The starting design was a 63-residue helical minibinder, directed at a histidine kinase/HSP90-like ATPase domain-containing protein from Cytophagales.

Target sequence: MKISQMLSSDLMFTNINTQPDKHPIFFYKGGINNDVVAKMKNLIDTKLKTTHQIHYKTRSILLELAQNIMSYSVEYNALDGEERVGLLALDETKDTFVFLTGNLINTQNQATLLAHAADINARDQKGLADLKLSLIKDNLMQKTKRAGIGLVQVAILSENGYQLKIKSINAQYAYLTIAVTIFKNS

Starting binder: MSDELELELYDIVKQGDNDEERIKLGIEKVKELIKQGKSPKELIEIIKFIIKVIKYFDELEEQ

Co-folded model of the target and the binder:
Amino acid sequence: MKISQMLSSDLMFTNINTQPDKHPIFFYKGGINNDVVAKMKNLIDTKLKTTHQIHYKTRSILLELAQNIMSYSVEYNALDGEERVGLLALDETKDTFVFLTGNLINTQNQATLLAHAADINARDQKGLADLKLSLIKDNLMQKTKRAGIGLVQVAILSENGYQLKIKSINAQYAYLTIAVTIFKNS
Amino acid sequence: MSDELELELYDIVKQGDNDEERIKLGIEKVKELIKQGKSPKELIEIIKFIIKVIKYFDELEEQ
Repeated sequence: MKISQMLSSDLMFTNINTQPDKHPIFFYKGGINNDVVAKMKNLIDTKLKTTHQIHYKTRSILLELAQNIMSYSVEYNALDGEERVGLLALDETKDTFVFLTGNLINTQNQATLLAHAADINARDQKGLADLKLSLIKDNLMQKTKRAGIGLVQVAILSENGYQLKIKSINAQYAYLTIAVTIFKNS
Repeated sequence: MSDELELELYDIVKQGDNDEERIKLGIEKVKELIKQGKSPKELIEIIKFIIKVIKYFDELEEQ
């Protein structure tokens, strides 16, 4: 089996946290807030032994993935109804760092998210930079936060090394998962 | 101002968790651009853009 087939979305989602004795850099399921993200940044700073470039990519992707959960998750912390809940994990393989996220979404957002992901996946690095700038300018003009600038940035930093899956649960809810692979020697 | 610089300025300001931190990050970038020899006219445009981005994030946080 080729390495590209081993890095398919199914392999990426099944490899993280599948071994009981494995110690991921972090594994978190709960309310996502700035304090939690700050602790995750510290774990990256203390546990990742890598180049400055890969370290920067890893921290930057963390921030974008966390903000994506805080923007899209429709699951709220029972003790704090303003705090959105999600899964955010970071693991290390021989050649990669792998993020995994998960959160509940409304099914009405499923088509828009899949279309956005397809648009991102169809672009080269220049096309992604153009898309990012376009979305920034739209947001500044309209003073609204548009979903998807973060996913464009993840695609730029990971060099399209991310995959997005949506699993329908019922008429109202679906579950969004994102896996991001960062190659240590890319 | 180039597209590359606009993208960079947005990213720098976004790294701040609040207005105080975003202003600090913006000032440090402006200092860097002064050392690189940017003209006063271009620096004014850069500062205006940084302020716009700071206001954008401040207004989002108020919602």

The binder sat on the target through its first and third helices. On helix 1, L7 and Y10 lay against the target's L133 and I136, respectively, while E6, D11 and K14 formed salt bridges. On helix 3, F49, K52, V53 and Y56 gathered around the target's L140.

All structures and binding changes described here were computed, and none was measured experimentally. Each variant was made from the best design so far, called the template, and compared with it.

## Variant 1: K14R

Binder K14, on helix 1, formed a salt bridge with the target's E64 and a hydrogen bond with Q67. With arginine in its place, predicted affinity increased, and the variant became the template.

R14 kept the salt bridge, rested against target L63 and E64, and hydrogen-bonded to the L63 backbone. Its broad guanidinium group probably suited a site offering both a carboxylate and a backbone carbonyl. The pose also shifted, bringing binder Y10 against target K132 and I149 and pairing binder D3 with K137.

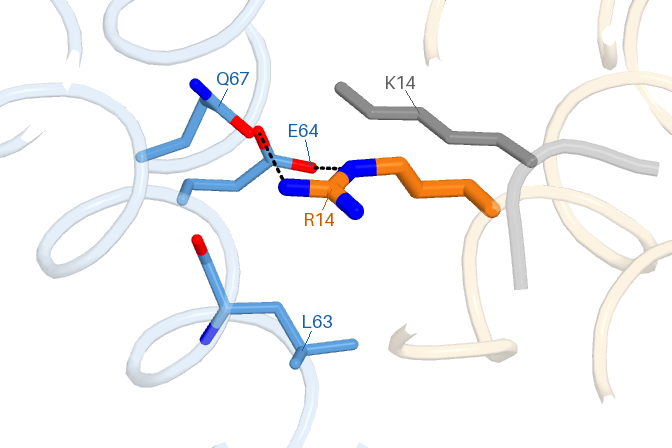
K14R near target L63, E64 and Q67, with the old side chain in gray, the new one in orange and target residues in blue. Here and below, any dashes link polar atoms that lie close in one sampled model; the description keeps to bonds found in a majority of the models.

## Variant 2: E6Q, I23K, V53L

Binder E6 had paired with target K137, V53 touched L140, and I23 on helix 2 had no lasting target contact. The calculation favored the combination, so all three mutations were carried forward.

Q6 traded the salt bridge for contact with target L133, L53 stayed on L140, and K23 remained out of contact. Binder D11 also gained a hydrogen bond to Q153. A neutral residue at 6 and a larger one at 53 may have fitted these nonpolar surroundings better, but neither was tested alone.

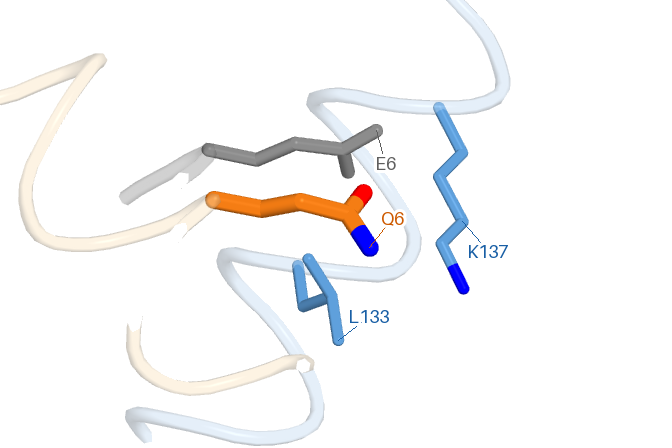
E6Q with target L133 and K137.

## Variant 3: Q6M, D17M

Binder Q6 lay on target L133, and D17, in the loop after helix 1, made a salt bridge with K41. The double mutant was expected to be a stronger binder and became the new template.

M6 reached target L133, I136, K137 and M141, while M17 settled onto V37, A38 and L63. Flexible, nonpolar methionines plausibly covered these hydrophobic patches well enough to outweigh the lost charge pair, though their separate contributions were unknown.

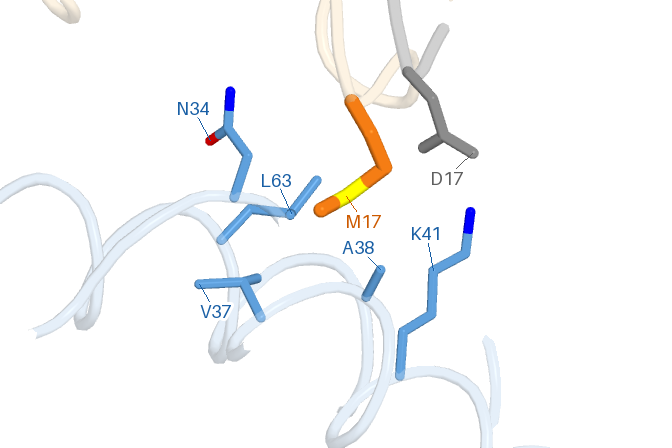
D17M with target N34, V37, A38, K41 and L63.

## Variant 4: L9A, Q15M, E28K

Binder Q15, on helix 1, rested on the target's Y56 and hydrogen-bonded to S60. Neither L9 nor E28 made steady target contact. The predicted effect was strongly negative, and the template was kept.

M15 touched target Y56, S60 and L157 but lost the hydrogen bond, and binder M6, R14 and M17 each lost a contact. Removing the polar amide may have mattered, although L9A or E28K could have disturbed the binder itself.

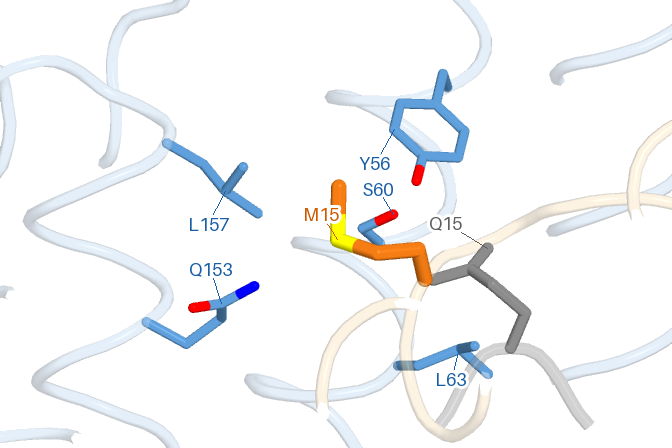
Q15M with target Y56, S60, L63, Q153 and L157.

## Variant 5: D3S, F49Y, L60E

Binder D3 touched target L133 and paired with K137. On helix 3, F49 lay against I136 and L140, and L60 met Q67 through packing and a backbone hydrogen bond. Predicted affinity was essentially unchanged, so the template stayed.

S3 gave up the salt bridge, Y49 contacted target I136 and M141, and E60 preserved both interactions with Q67. These positions seemed tolerant, unless gains and losses had cancelled.

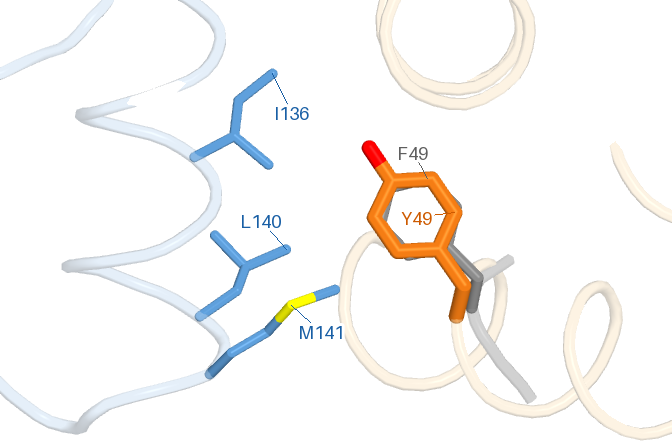
F49Y with target I136, L140 and M141.

## Variant 6: E8L, Q15M

Binder E8 on helix 1 had no steady target partner, whereas Q15 engaged the target's Y56 and S60. This pair was strongly disfavored by the calculation and was dropped.

L8 found no partner, and M15 retained only the contact with target Y56. As in variant 4, binder M6, R14 and M17 lost interactions. The shared Q15M mutation pointed toward a role for the glutamine's hydrogen bond.

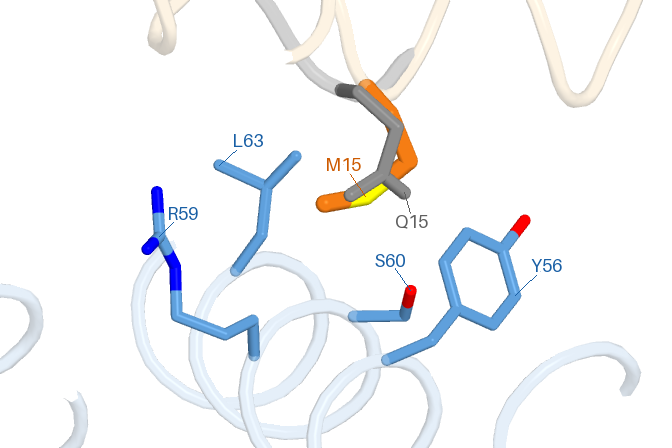
Q15M with target Y56, R59, S60 and L63.

## Variant 7: E8Q, Y56L, E61D

The binder's own Y56, on helix 3, lay against target L140 and I149. E61 only grazed N34 and Q67, and E8 had no stable contact. Predicted affinity decreased, leaving the template in place.

L56 touched target N139 and L140 but no longer I149, while Q8 and D61 contributed little contact. Binder F49 lost I136, and L53 lost L140. The aromatic ring may have helped hold this cluster together, though its role was not isolated.

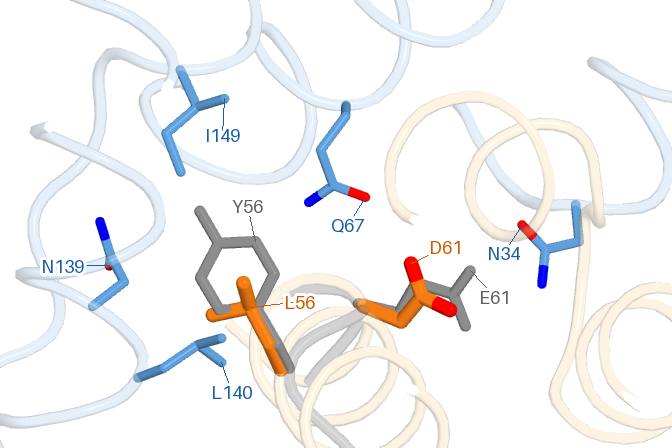
Y56L and E61D with target N34, Q67, N139, L140 and I149.

## Variant 8: D11V, Q15L

Binder D11 formed a salt bridge with target K132 and a hydrogen bond with Q153, and Q15 bonded to S60 one helical turn away. The variant was expected to be a much weaker binder and was discarded.

The model could not place it reliably, so no new contacts could be read. Neither valine nor leucine can hydrogen-bond through its side chain, which probably left polar target groups without partners.

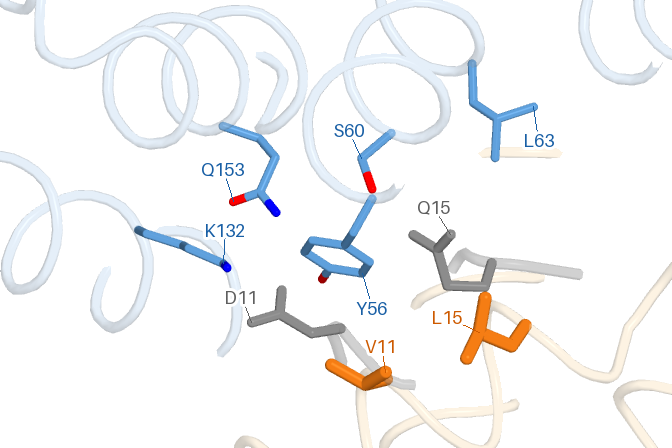
Q15L and D11V, overlaid on the template's pose, with target Y56, S60, K132 and Q153.

## Variant 9: D3H, D11L, M17V

Binder D3 and D11 paired with target K137 and K132, respectively, and M17 covered V37, A38 and L63. Predicted affinity fell sharply, and the mutations were not kept.

The binding mode was uncertain. Removing acids that faced lysines and shortening the loop's hydrophobic side chain could both have contributed. Since variant 5 had tolerated losing D3, positions 11 and 17 were the likelier causes.

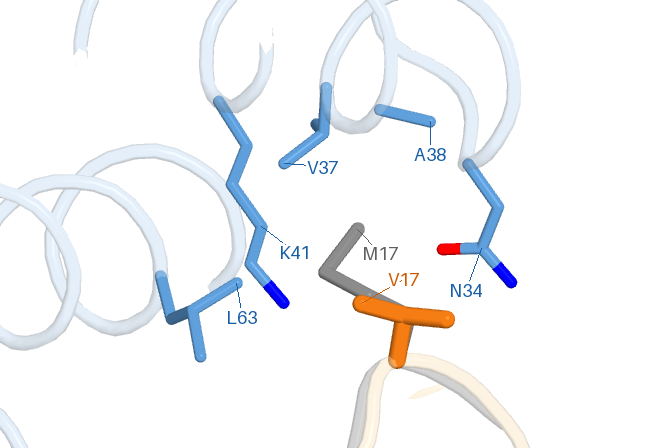
M17V, overlaid on the template's pose, with target V37, A38, K41 and L63.

## Variant 10: R14L, E61N

Binder R14 held target E64 and the L63 backbone, while E61 made only glancing contact. The calculation strongly disfavored this variant, and the template stood.

No dependable pose emerged. Leucine could replace neither of the arginine's polar interactions, making R14L a more plausible cause than the peripheral E61N.

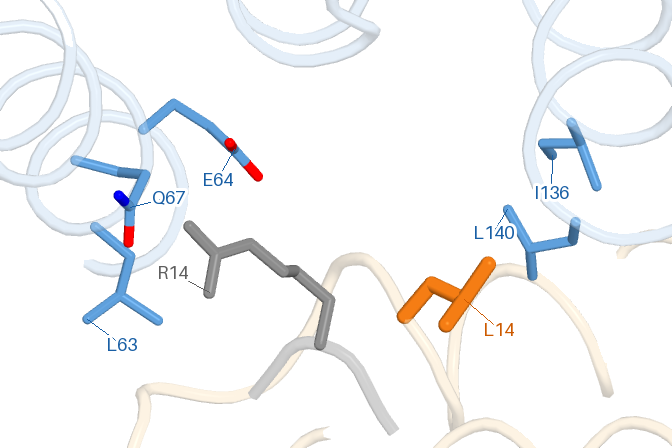
R14L, overlaid on the template's pose, with target L63, E64 and Q67.

## Variant 11: Y10K, M17I

Binder Y10 nestled among target K132, I136 and I149, and M17 lay on the patch around V37. The predicted effect was large and negative, so both mutations were dropped.

The complex could not be modelled with confidence. Lysine would have replaced an aromatic ring with a positive charge near target K132, and branched isoleucine may have lacked methionine's reach.

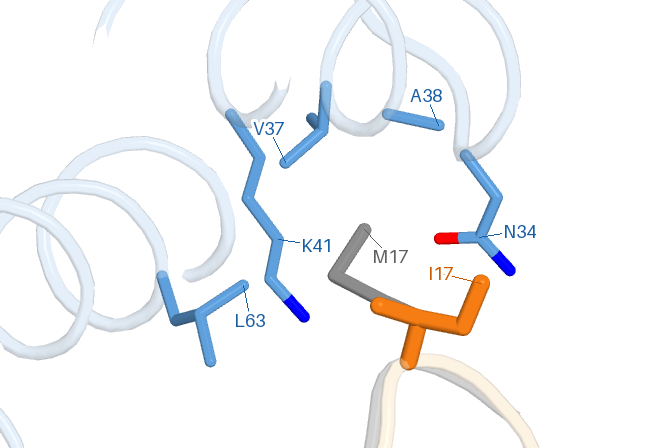
M17I, overlaid on the template's pose, with target V37, A38, K41 and L63.

## Variant 12: I44K

Binder I44, on helix 3, had no persistent target contact. The predicted effect of lysine there was neutral, and the template was retained.

K44 also stayed clear of the target, which probably explained why such a large chemical change mattered so little.

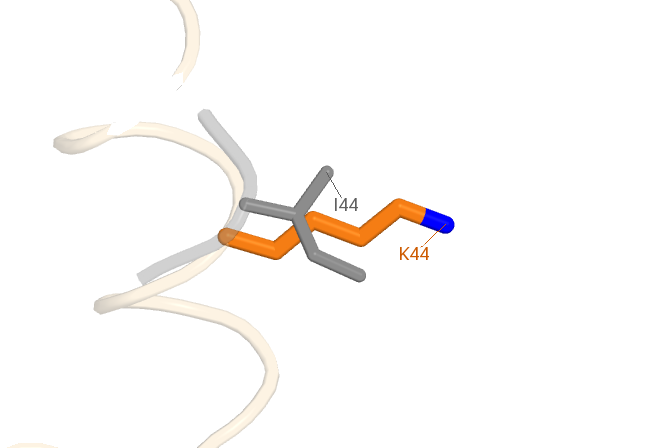
I44K, with no target residue near enough to be drawn.

## Variant 13: D11A, R14N, L60A

Binder D11 and R14 made salt bridges with target K132 and E64, respectively, and L60 leaned on Q67. A much weaker binder was predicted, and the variant was set aside.

Its placement was unreliable. Position 60 had accepted glutamate in variant 5, so the simultaneous removal of the charges at 11 and 14 seemed the likelier explanation.

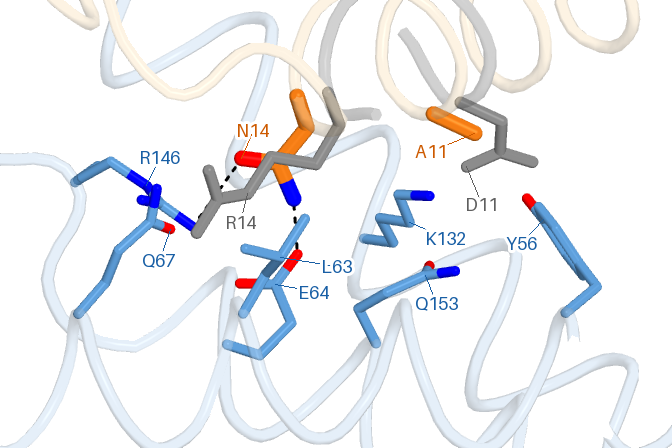
R14N and D11A, overlaid on the template's pose, with target L63, E64, K132 and Q153.

## Variant 14: D11W, Q15E

Binder D11 engaged target K132 and Q153, and Q15 engaged Y56 and S60. Predicted affinity decreased steeply, so the template was unchanged.

Again the model settled on no trustworthy arrangement. Tryptophan would have put a bulky, uncharged ring in a polar site, while glutamate kept glutamine's shape but added charge and lost its hydrogen-bond donor.

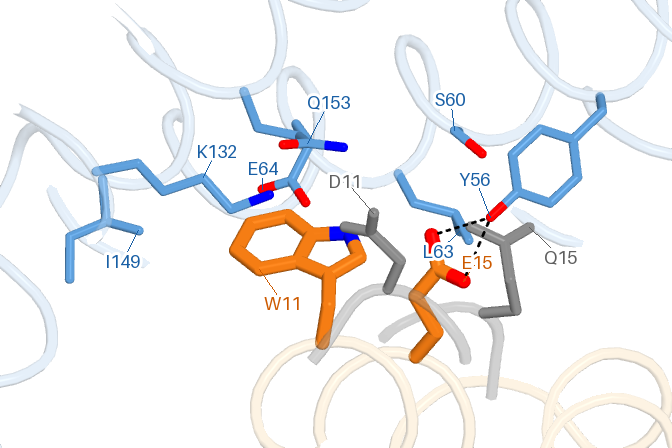
D11W and Q15E, overlaid on the template's pose, with target Y56, S60, K132 and Q153.

## Variant 15: E8L

Binder E8, which lacked a steady target contact, was now mutated alone. The predicted effect was negative, and leucine was not adopted.

L8 stayed off the target, yet binder M6 lost I136, R14 lost its bond to the L63 backbone, and Q15 switched its hydrogen bond from S60 to target Y56. Any influence was presumably indirect. The drop was smaller than in variant 6, suggesting that Q15M had added a penalty of its own there.

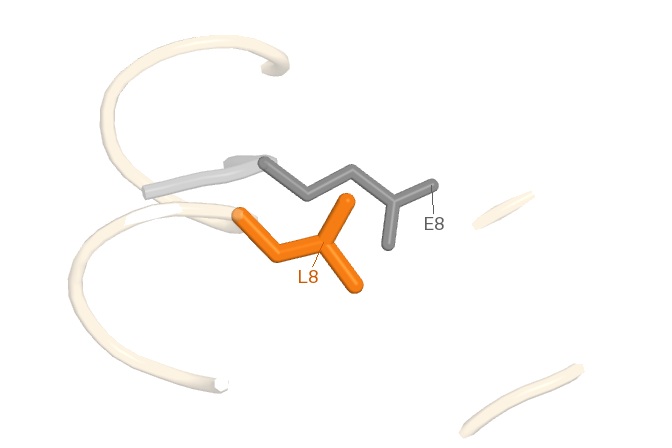
E8L, with no target residue in drawing range.

## Variant 16: L53V, E59W, L60E

On the binder's helix 3, L53 touched target L140, E59 brushed K145, and L60 contacted Q67. This combination was disfavored by the calculation and was not carried forward.

V53 still met target L140, W59 lay against K145, and E60 touched Q67 while forming a backbone hydrogen bond with S71. Binder D11, however, lost its bond to Q153. That loss or the smaller residue at 53 may have outweighed the added contact.

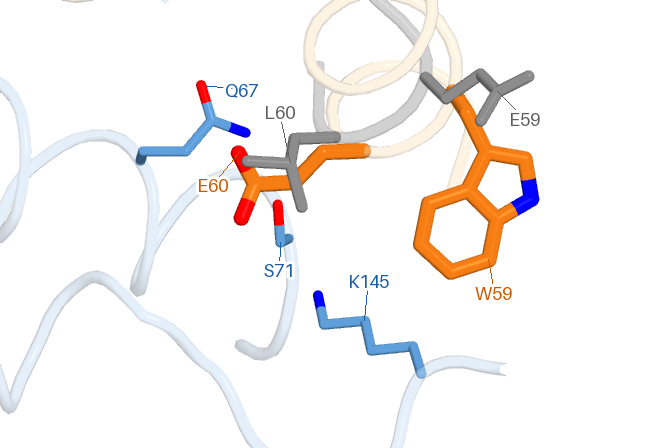
L60E and E59W with target Q67, S71 and K145.

## Variant 17: L7A, R14P

Binder L7 rested on target K132 and L133, and R14 bound E64 and the L63 backbone. The variant was expected to bind far more weakly and was rejected.

A7 only skimmed target K132, L133 and I136, and P14 scarcely reached L63. Both packing and polar interactions were lost, and proline may also have distorted helix 1.

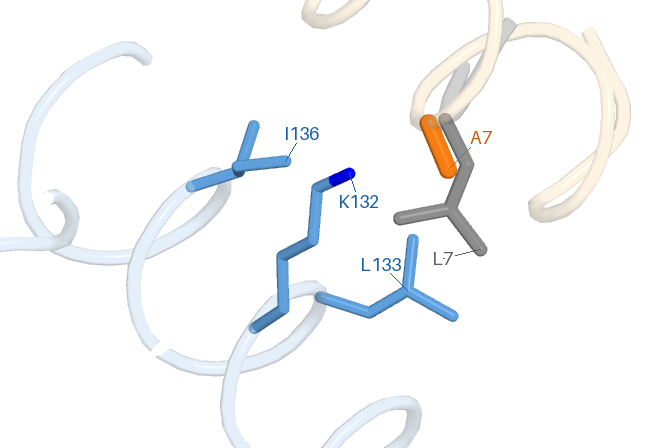
L7A with target K132, L133 and I136.

## Variant 18: E32S

Binder E32, on helix 2, had no regular contact with the target. With serine there, predicted affinity decreased, and the template was kept.

S32 made no contact either. Binder N18 and D19 gained interactions with target K41 and R59, respectively, while M6, R14 and M17 lost some. The contacts did not reveal how this remote mutation acted.

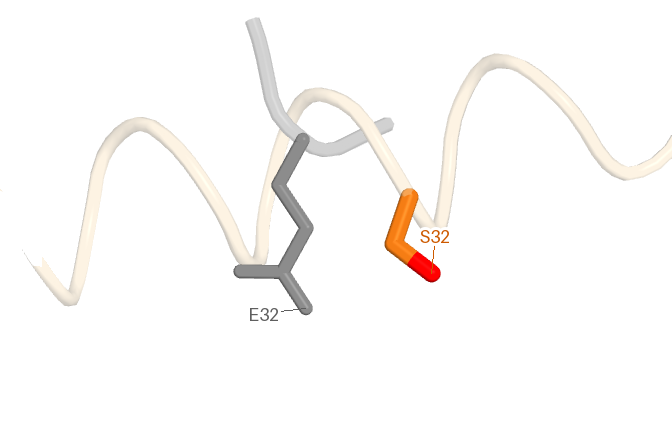
E32S, with no target residue close enough to be shown.

## The final design

Variant 3 was the best design overall, with a confidently modelled interface and much higher predicted affinity than the start. It carried E6M, K14R, D17M, I23K and V53L.

Final binder: MSDELMLELYDIVRQGMNDEERKKLGIEKVKELIKQGKSPKELIEIIKFIIKLIKYFDELEEQ

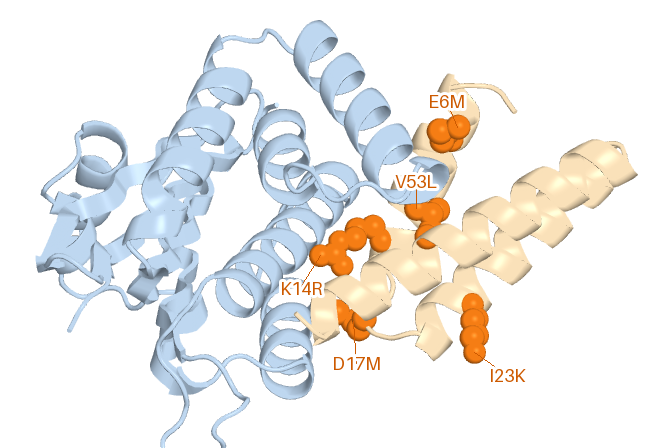
The final complex, with the target in pale blue, the binder in pale orange and side chains that differ from the start as orange spheres.

The predictions favored a binder with polar anchors on helix 1: aspartate at 11 for target K132 and Q153, arginine at 14 for E64 and the L63 backbone, and glutamine at 15 for S60. Of these, only arginine was supported by a single-mutation comparison, but every variant that replaced one of the three was strongly disfavored.

Around these anchors, the calculation favored nonpolar coverage. Binder M6, L7 and Y10 covered the target surface around L133 and I136, and M17 reached V37, A38 and L63. On helix 3, aromatic residues at 49 and 56 and leucine at 53 surrounded target L140. Binder positions 3, 44 and 60 appeared more forgiving.

The predictions argued against making the polar anchors hydrophobic, shrinking the packing residues or putting proline in helix 1. They also cautioned against treating residues outside the interface as free to change, since E8L and E32S each lowered predicted affinity without steadily touching the target.